The target was a type 11 methyltransferase, or possibly one domain of it. Its site was a mostly helical surface with adjoining loops, and the binder was an antibody Fv.

Target sequence: MNLEIFKTNVETQEQANYLLRLLQHCISDCPISFDLQDSNRILRVHTNREISEVVCSLFVKQGFHCQKL

Starting Fv: VH: EVQLVQSGAEVKKPGSSVKVSCKASGGIFRDYDISWVRQAPGQGLEWMGVIFLEIGPTNYAQKFQGRVTITADESTSTAYMELSSLRSEDTAVYYCARRLDRNTPDRRPYWGQGTLVTVSS VL: NFMLTQPHSVSESPGKTVTISCTRSSGNIGFGYVQWYQQRPGSAPTTVIYEDNKRPSGVPDRFSGSIDSSSNSASLTISGLKTEDEADYYCQSFDILNIAFVFGGGTKLTVL

Here is the predicted structure of the unmutated complex.
């Protein structure tokens, strides 16, 4: 299982919860979490899939920035 | 056990509107997304739209944008689909379908029994 | 947006195995969980496979689901076919970028 980490500009827990619910239709039952206290507003995804393109495309489409670290 | 019970069959005239209800029991209503799917006689399943309960937005298939409205009443655990400007090709069985919270051991989508809407002059 | 393409019909004899394909037109099949629904005449659909390969309780273990990234498709496999398996079968996935649920066109399974 791989940890993938993304820098984002997500600011609120409501925004984070919505994005998490959308992602749940696409990726396994591995943990996904936001650290909104981090200055980079980090998204952490534990997965066995290569998903960075899907995650970043979703964020951009929803009006957010996303960069795989 | 999750159950979805829909309102009864309706006969409508062209140009009118229909509002179908879908009452959910079992599970936790606020954690789900509810889709509406229709099936014209002899045809396949056609997705109409979704509401993401508690966190808010609706999204509609482009074909129905402007004619369909999906709402929910959390106090009664009921979702609604309203289709306006009805035409004869809107004659179909209308289904609600719902996915359980990912924290349950059986996360299968559940389907309502269907509501026949007949549009005839 | 993507489409899911299924064969219009498949047939096989009782006791045999059938596989129904569901091919995604663009993007990766693995980027959206695939569900499979069974619909008998006059009835609402019921779920036989969810999240690619999981069986709901009460669905016989002769039903199985799989994903093949090389052909960009999902498959429903029914072994030990019974006459009661005669139904229409639909695959369904989620288009996360357009926030849309996508259904295949359906496959009529005939058991003869």
């Amino acid at each position: 299982m791989n940890l993938e980490i993304f820098k984002t500009n997500v600011e609120t827990q409501e925004q984070a919860n919505y994005l998490l619910r959308l992602l749940q239709h696409c990726i396994s039952d591995c943990p996904i979490s936001f650290d909104l206290q981090d200055s980079n507003r980090i998204l952490r995804v534990h997965t066995n899939r290569e998903i960075s393109e899907v995650v970043c495309s979703l964020f951009v489409k929803q009006g957010f920035h996303c960069q795989k670290l | 056990e999750v159950q979805l019970v829909q309102s009864g069959a309706e006969v409508k005239k062209p140009g009118s509107s229909v509002k179908v209800s879908c009452k959910a029991s079992g599970g936790i209503f606020r954690d789900y997304d509810i889709s509406w799917v229709r099936q014209a006689p002899g045809q396949g399943l056609e997705w109409m739209g979704v509401i993401f309960l508690e966190i808010g937005p609706t999204n509609y298939a482009q074909k129905f944008q402007g004619r369909v409205t999906i709402t929910a009443d959390e106090s009664t655990s009921t979702a609604y689909m309203e289709l306006s400007s009805l035409r004869s090709e809107d004659t179909a069985v209308y289904y609600c379908a719902r996915r359980l919270d990912r924290n349950t051991p059986d996360r299968r989508p559940y389907w309502g029994q269907g509501t026949l809407v007949t549009v005839s002059s | 947006n993507f489409m899911l393409t299924q064969p219009h019909s498949v047939s096989e004899s009782p006791g045999k195995t059938v596989t129904i394909s569901c091919t995604r037109s663009s993007g990766n099949i693995g980027f959206g969980y695939v569900q499979w629904y069974q619909q008998r005449p006059g009835s609402a659909p019921t779920t036989v496979i969810y999240e690619d390969n999981k069986r709901p309780s009460g669905v016989p273990d002769r039903f199985s689901g799989s994903i093949d990234s090389s052909s960009n498709s999902a498959s429903l496999t029914i072994s030990g076919l019974k006459t009661e398996d005669e139904a229409d079968y639909y695959c369904q996935s989620f288009d996360i970028l357009n926030i849309a649920f996508v259904f295949g066109g359906g496959t009529k399974l005939t058991v003869l």

Nothing was assayed: all structures and effects on binding were model predictions. Binder residues carry H: or L: for the heavy or light chain, and target residues have no prefix. Numbering is sequential along each chain.

At the start, CDR-H2 lay against Y18, R21 and L22, while CDR-H3 met Q24 and H25. CDR-L3 covered a hydrophobic patch around L22, L23, C26 and L58, and CDR-L1 reached the loops at S28 and R49. Each candidate was built on and compared with the current lead, the best design up to that point.

The first substitution, H:F52G, removed a CDR-H2 ring that rested on Y18 and L22. Predicted binding was about the same, and the starting design remained the lead. Glycine made no lasting contact, and H:R102 slipped off Q24. The ring apparently contributed little overall, despite its place in the interface.

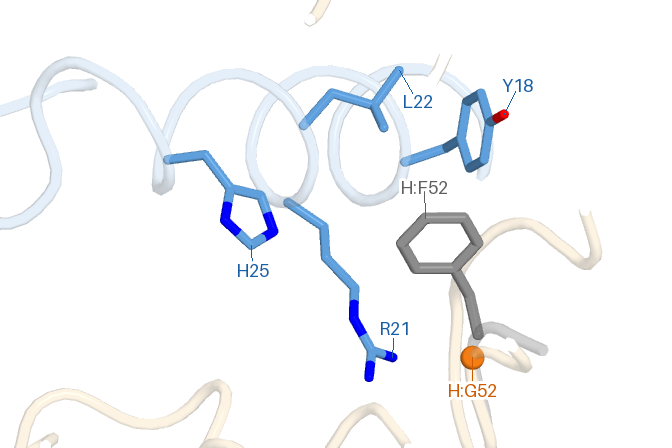
H:F52G beside Y18, R21, L22 and H25, with the old side chain gray, the new one orange and target residues blue. Only one of the repeated predictions is pictured each time, with dashes for its possible hydrogen bonds; the description keeps to bonds found in a majority of the models.

Next, L:G32R replaced a glycine that grazed H25 and C26, while L:F94S replaced a ring lying against L22 and H25. This candidate underperformed badly in silico and could not be placed reliably on the target. Crowding by arginine or loss of aromatic packing could each have been responsible.

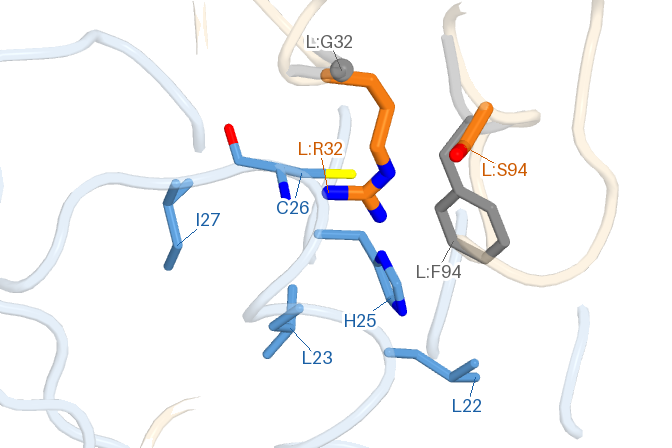
L:G32R and L:F94S, overlaid on the earlier pose near L22, H25 and C26.

H:I55V shortened a CDR-H2 side chain that leaned on Y18 and R21. It was predicted to bind more tightly and became the current lead. Valine only brushed N17, Y18 and R21, so added contact did not explain the gain. A smaller branched residue may simply have fitted more easily beside this helix.

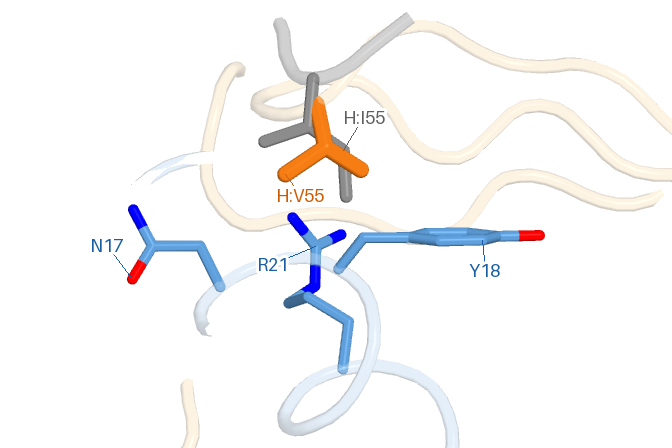
H:I55V beside N17, Y18 and R21.

In CDR-H3, H:R102W exchanged an arginine resting against Q24 for tryptophan. The candidate was level with the lead in silico and was not kept. Tryptophan also lay against Q24, suggesting that this contact did not require a positive charge.

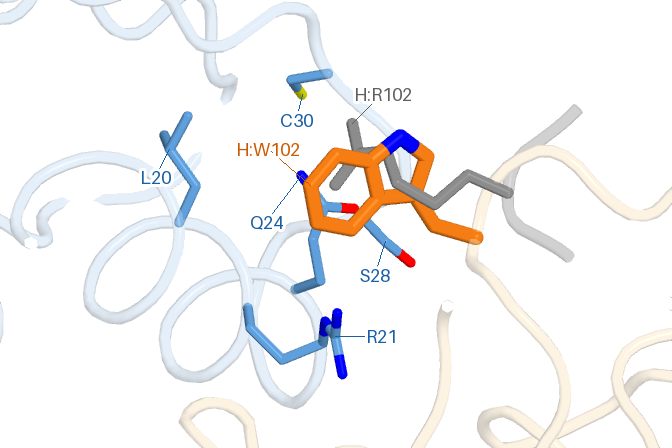
H:R102W near R21, Q24 and S28.

L:K54E reversed the charge of a CDR-L2 lysine that formed a salt bridge with D29. Predicted binding hardly moved, and lysine stayed. Glutamate found no stable partner. The bridge was probably worth little, as is common when water competes for charged groups.

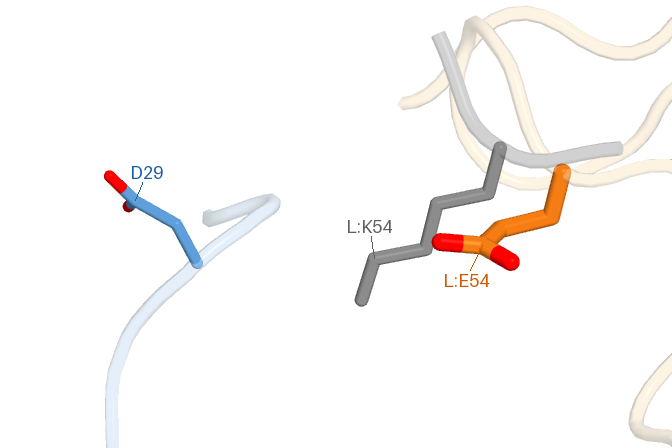
L:K54E and the target's D29.

H:P57R replaced a proline against Y18, and the accompanying H:R99M replaced an arginine hydrogen-bonded to H25. Together they outperformed the lead in silico, and both were carried forward. H:R57 still met Y18, whereas H:M99 scarcely reached H25. Elsewhere, H:E54 settled against R21 and H:R102 gained hydrogen bonds with Q24 and S28, although the H:Y32 backbone lost its bond to R21. The benefit may have come from this rearrangement, but neither substitution was tested alone.

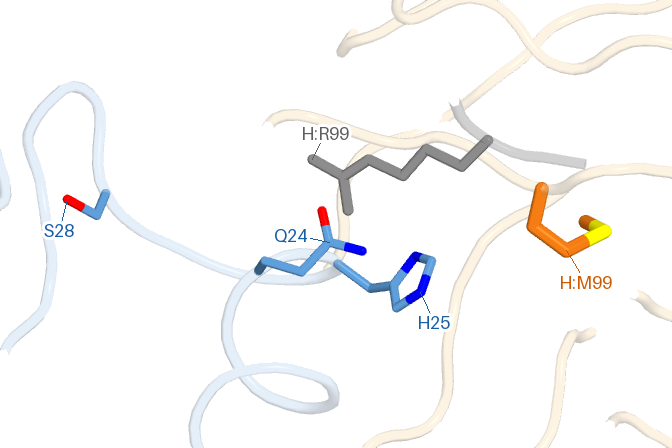
H:R99M near Q24, H25 and S28.

The next candidate combined H:D33A with H:V55I. In the lead, the CDR-H1 aspartate formed a salt bridge with R21 and hydrogen bonds with Q24 and H25, while the valine contacted N17 and Y18. The pair was predicted to bind far more weakly. Alanine merely skimmed H25, isoleucine touched Y18, and H:E54 lost its packing against R21. Removing the polar network was a likely cost, though isoleucine had already compared poorly with valine.

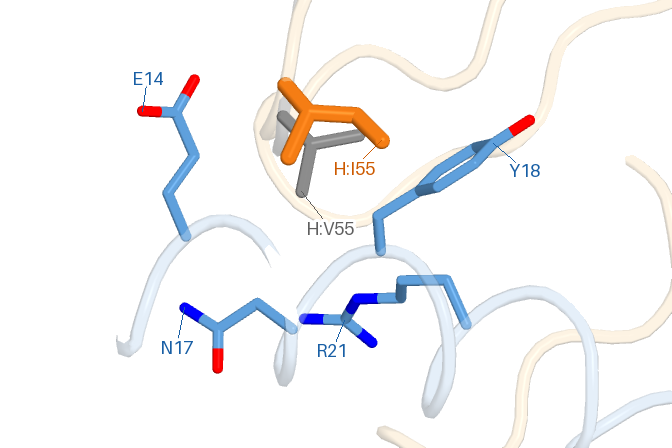
H:V55I beside E14, N17, Y18 and R21.

H:D31L altered a residue whose backbone bonded to R21, and L:F94I replaced the CDR-L3 ring spanning L22, H25 and C26. The candidate underperformed in silico. Leucine preserved the backbone bond, but isoleucine reached only H25, and heavy-chain bonds to Q24 disappeared. Poorer coverage of the hydrophobic patch was a plausible cause, although losing a negative charge near R21 could also have mattered.

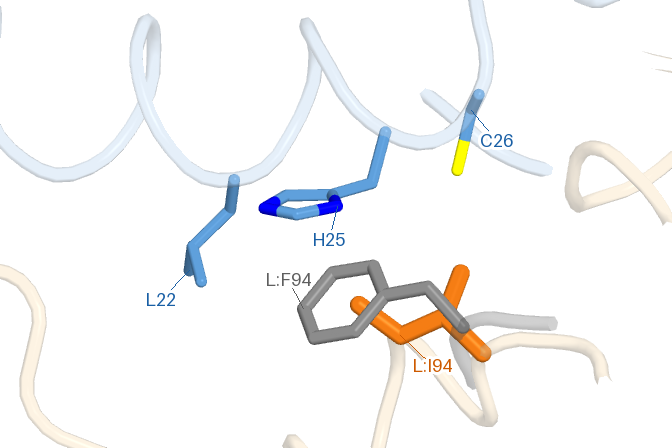
L:F94I beside L22, H25 and C26.

H:L100Y and H:R102K changed CDR-H3 residues whose backbones both bonded to Q24; the arginine also bonded to the backbone of I27 and S28. Predicted binding was essentially unchanged, so the lead stood. Tyrosine spread over R21, Q24 and H25 and hydrogen-bonded to Q24, while lysine only grazed R21. Gains at one position may have offset losses at the other.

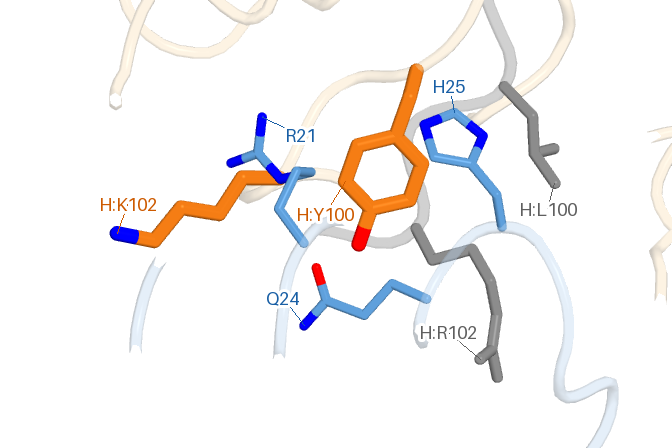
H:L100Y and H:R102K near R21, Q24 and H25, with the old binder overlaid on the new pose.

H:D33W and H:V55L enlarged both the aspartate that engaged R21, Q24 and H25 and the valine beside N17 and Y18. This candidate underperformed by a wide margin in silico. Tryptophan lay across R21, L22 and H25, leucine met E14 and Y18, and H:R57 gained a bond to Q62. These contacts apparently could not make up for losing the aspartate's salt bridge and hydrogen bonds, along with the H:R102 bonds to Q24 and S28. The larger leucine may have added its own penalty.

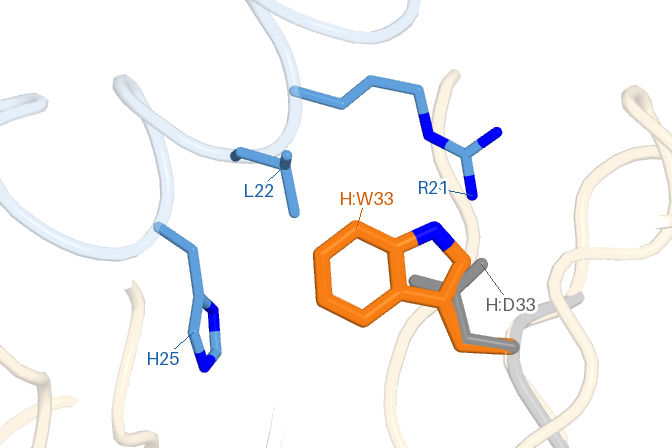
H:D33W near R21, L22 and H25, with the old binder overlaid on the new pose.

Within CDR-H2, H:V55Q replaced the valine on N17 and Y18, and H:R57W replaced the arginine on Y18. The result was predicted to bind much more weakly. Both new residues touched Y18, but the N17 contact vanished, as did the bonds from H:D33 to Q24 and from H:R102 to S28. Extra bulk beside Y18 may have shifted the heavy chain.

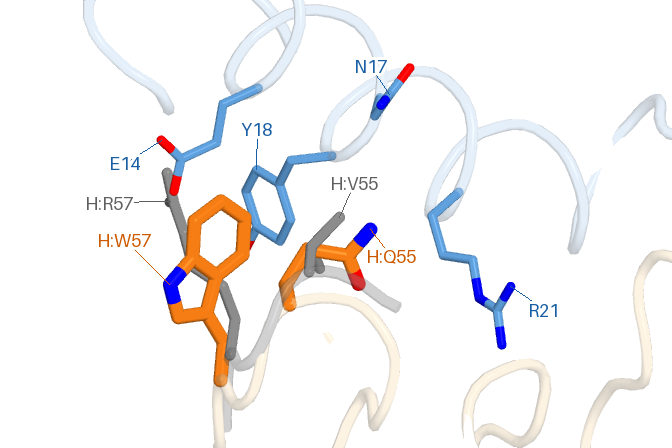
H:V55Q and H:R57W beside E14, N17, Y18 and R21.

H:E54Y replaced a glutamate that lay against R21 and formed a salt bridge with it. The candidate roughly tied with the lead in silico and was set aside. Tyrosine rested on N17 and R21, and H:R102 picked up a salt bridge with D29. These contacts may have compensated for the lost charge pair.

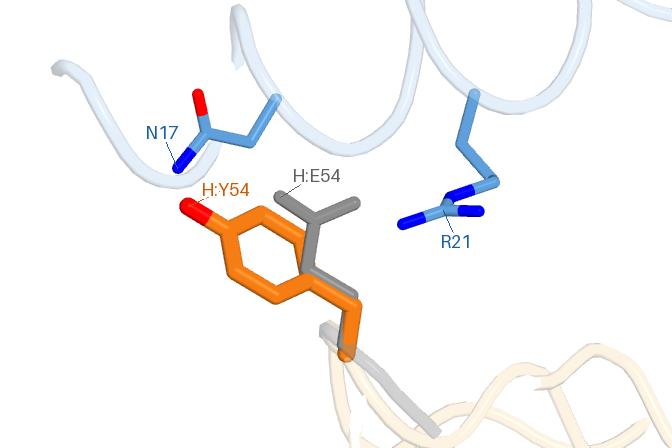
H:E54Y beside N17 and R21.

H:V55M changed the valine at N17 and Y18, while L:L97Y changed a leucine that contacted S57 and L58 and bonded through its backbone to K61. The pair was predicted to bind more weakly. Methionine reached N17, Y18 and R21, but H:E54 lost its salt bridge to R21, and tyrosine retained only S57. Either crowding near R21 or a poorer fit in CDR-L3 could have accounted for the decline.

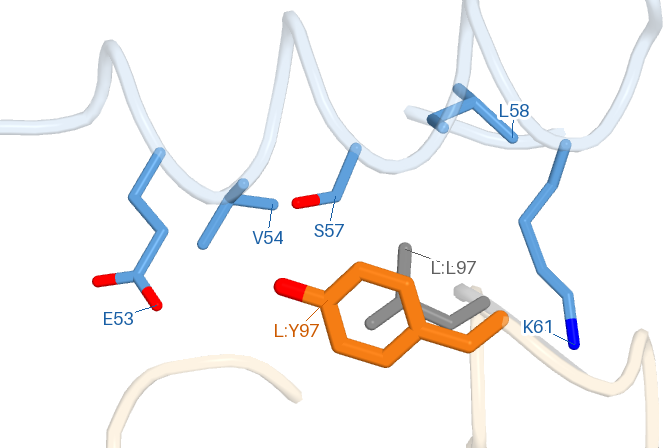
L:L97Y near V54, S57, L58 and K61.

H:M99L exchanged a methionine at the fringe of H25, and L:F31G removed a CDR-L1 ring that covered E50, I51 and V54. The candidate underperformed in silico. Leucine stayed just as marginal at H25, while glycine barely reached C26 and V54. The missing ring seemed the likelier cause, since glycine has no side chain to cover a nonpolar surface, but its effect was not isolated.

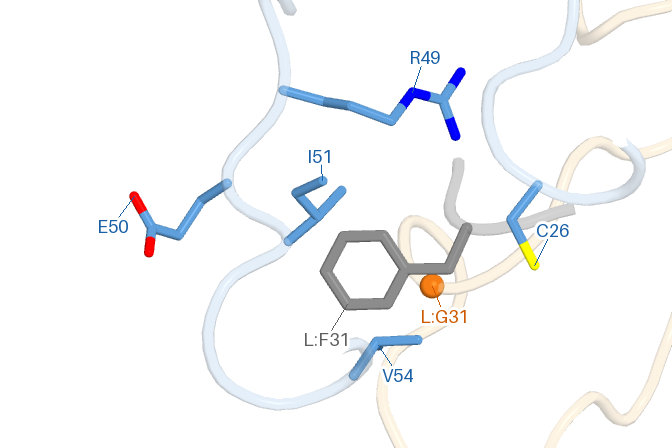
L:F31G near C26, E50, I51 and V54.

L:G30Q added a side chain where the backbone bonded to R49, and L:I99L shifted the branch point of a residue touching L22. This combination was predicted to bind more weakly. Both contacts survived, and glutamine added a bond to the E50 backbone, so the local contacts offered no explanation. Farther away, H:R102 lost its bond to S28 and approached the like-charged R21, with uncertain effect.

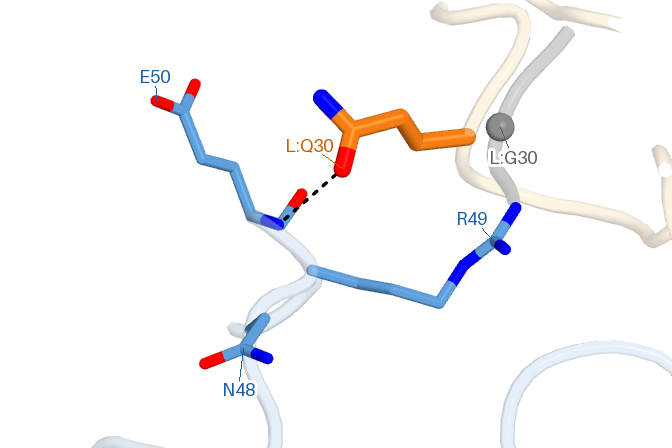
L:G30Q beside N48, R49 and E50.

L:G30A placed just a methyl group on that same glycine bonded to R49. Predicted binding stayed about the same, and glycine was retained. The backbone bond persisted, suggesting that it did not depend on glycine's flexibility.

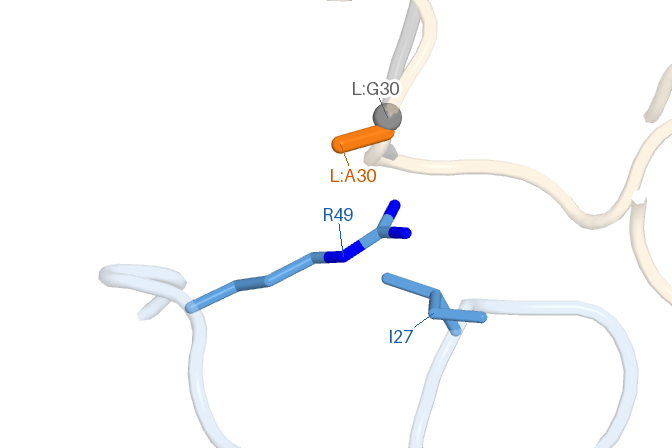
L:G30A near I27 and R49.

L:Y33R replaced a CDR-L1 tyrosine that lay over H25, C26 and I27 and hydrogen-bonded to the backbone of H25 and S28. With it came L:D52G, at a CDR-L2 aspartate in faint contact with R49. The candidate outperformed the lead in silico and replaced it. Arginine kept only the packing against H25, and glycine had no persistent contact. Meanwhile, H:D33 packed against H25 and H:L100 against Q24 and H25, though some hydrogen bonds to Q24 were lost. Closer heavy-chain packing around H25 may have outweighed the losses, but the two substitutions could not be credited separately.

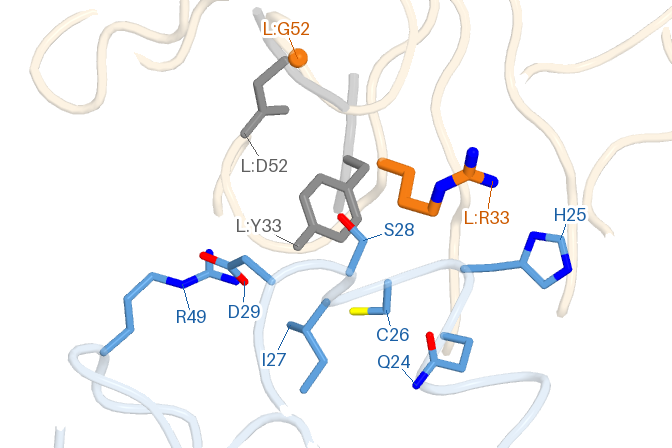
L:Y33R and L:D52G near H25, I27, S28 and R49.

The best design overall thus carried H:I55V, H:P57R, H:R99M, L:Y33R and L:D52G. It was predicted to bind far more tightly than the start, and its interface was modelled with moderate confidence.

Final Fv: VH: EVQLVQSGAEVKKPGSSVKVSCKASGGIFRDYDISWVRQAPGQGLEWMGVIFLEVGRTNYAQKFQGRVTITADESTSTAYMELSSLRSEDTAVYYCARMLDRNTPDRRPYWGQGTLVTVSS VL: NFMLTQPHSVSESPGKTVTISCTRSSGNIGFGRVQWYQQRPGSAPTTVIYEGNKRPSGVPDRFSGSIDSSSNSASLTISGLKTEDEADYYCQSFDILNIAFVFGGGTKLTVL

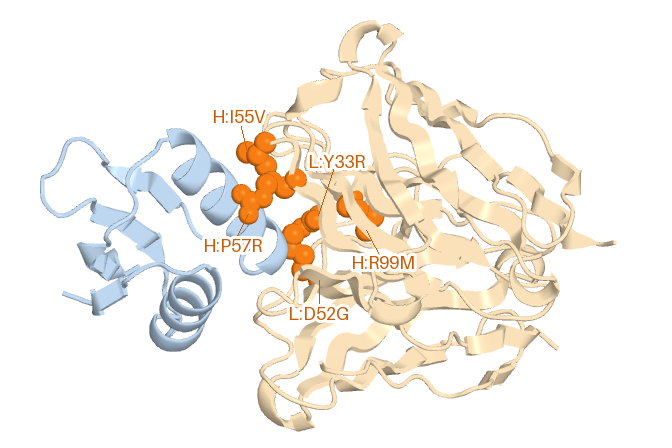
The final complex, with the target pale blue, the binder pale orange and side chains that differ from the start as orange spheres.

For this target, the predictions favored a binder that combined polar contacts at R21 and H25 with nonpolar cover of the neighbouring surface. On the heavy chain, that meant an acidic H:D33 facing R21 and a compact H:V55 beside Y18, the only improvement traced to a single substitution. On the light chain, it meant aromatic rings at L:F94, over L22 and H25, and at L:F31, over I51 and V54. Aliphatic L:I96, L:L97 and L:I99 completed the cover around L22 and L58, although L:I96 was never varied. H:R57 with H:M99, and L:R33 with L:G52, were favored as pairs.

The predictions tolerated the single substitutions tried at H:F52, H:E54, H:R102, L:G30 and L:K54. They disfavored candidates that removed the H:D33 charge, enlarged H:V55 or stripped the ring from L:F31 or L:F94, though most of that evidence came from paired substitutions.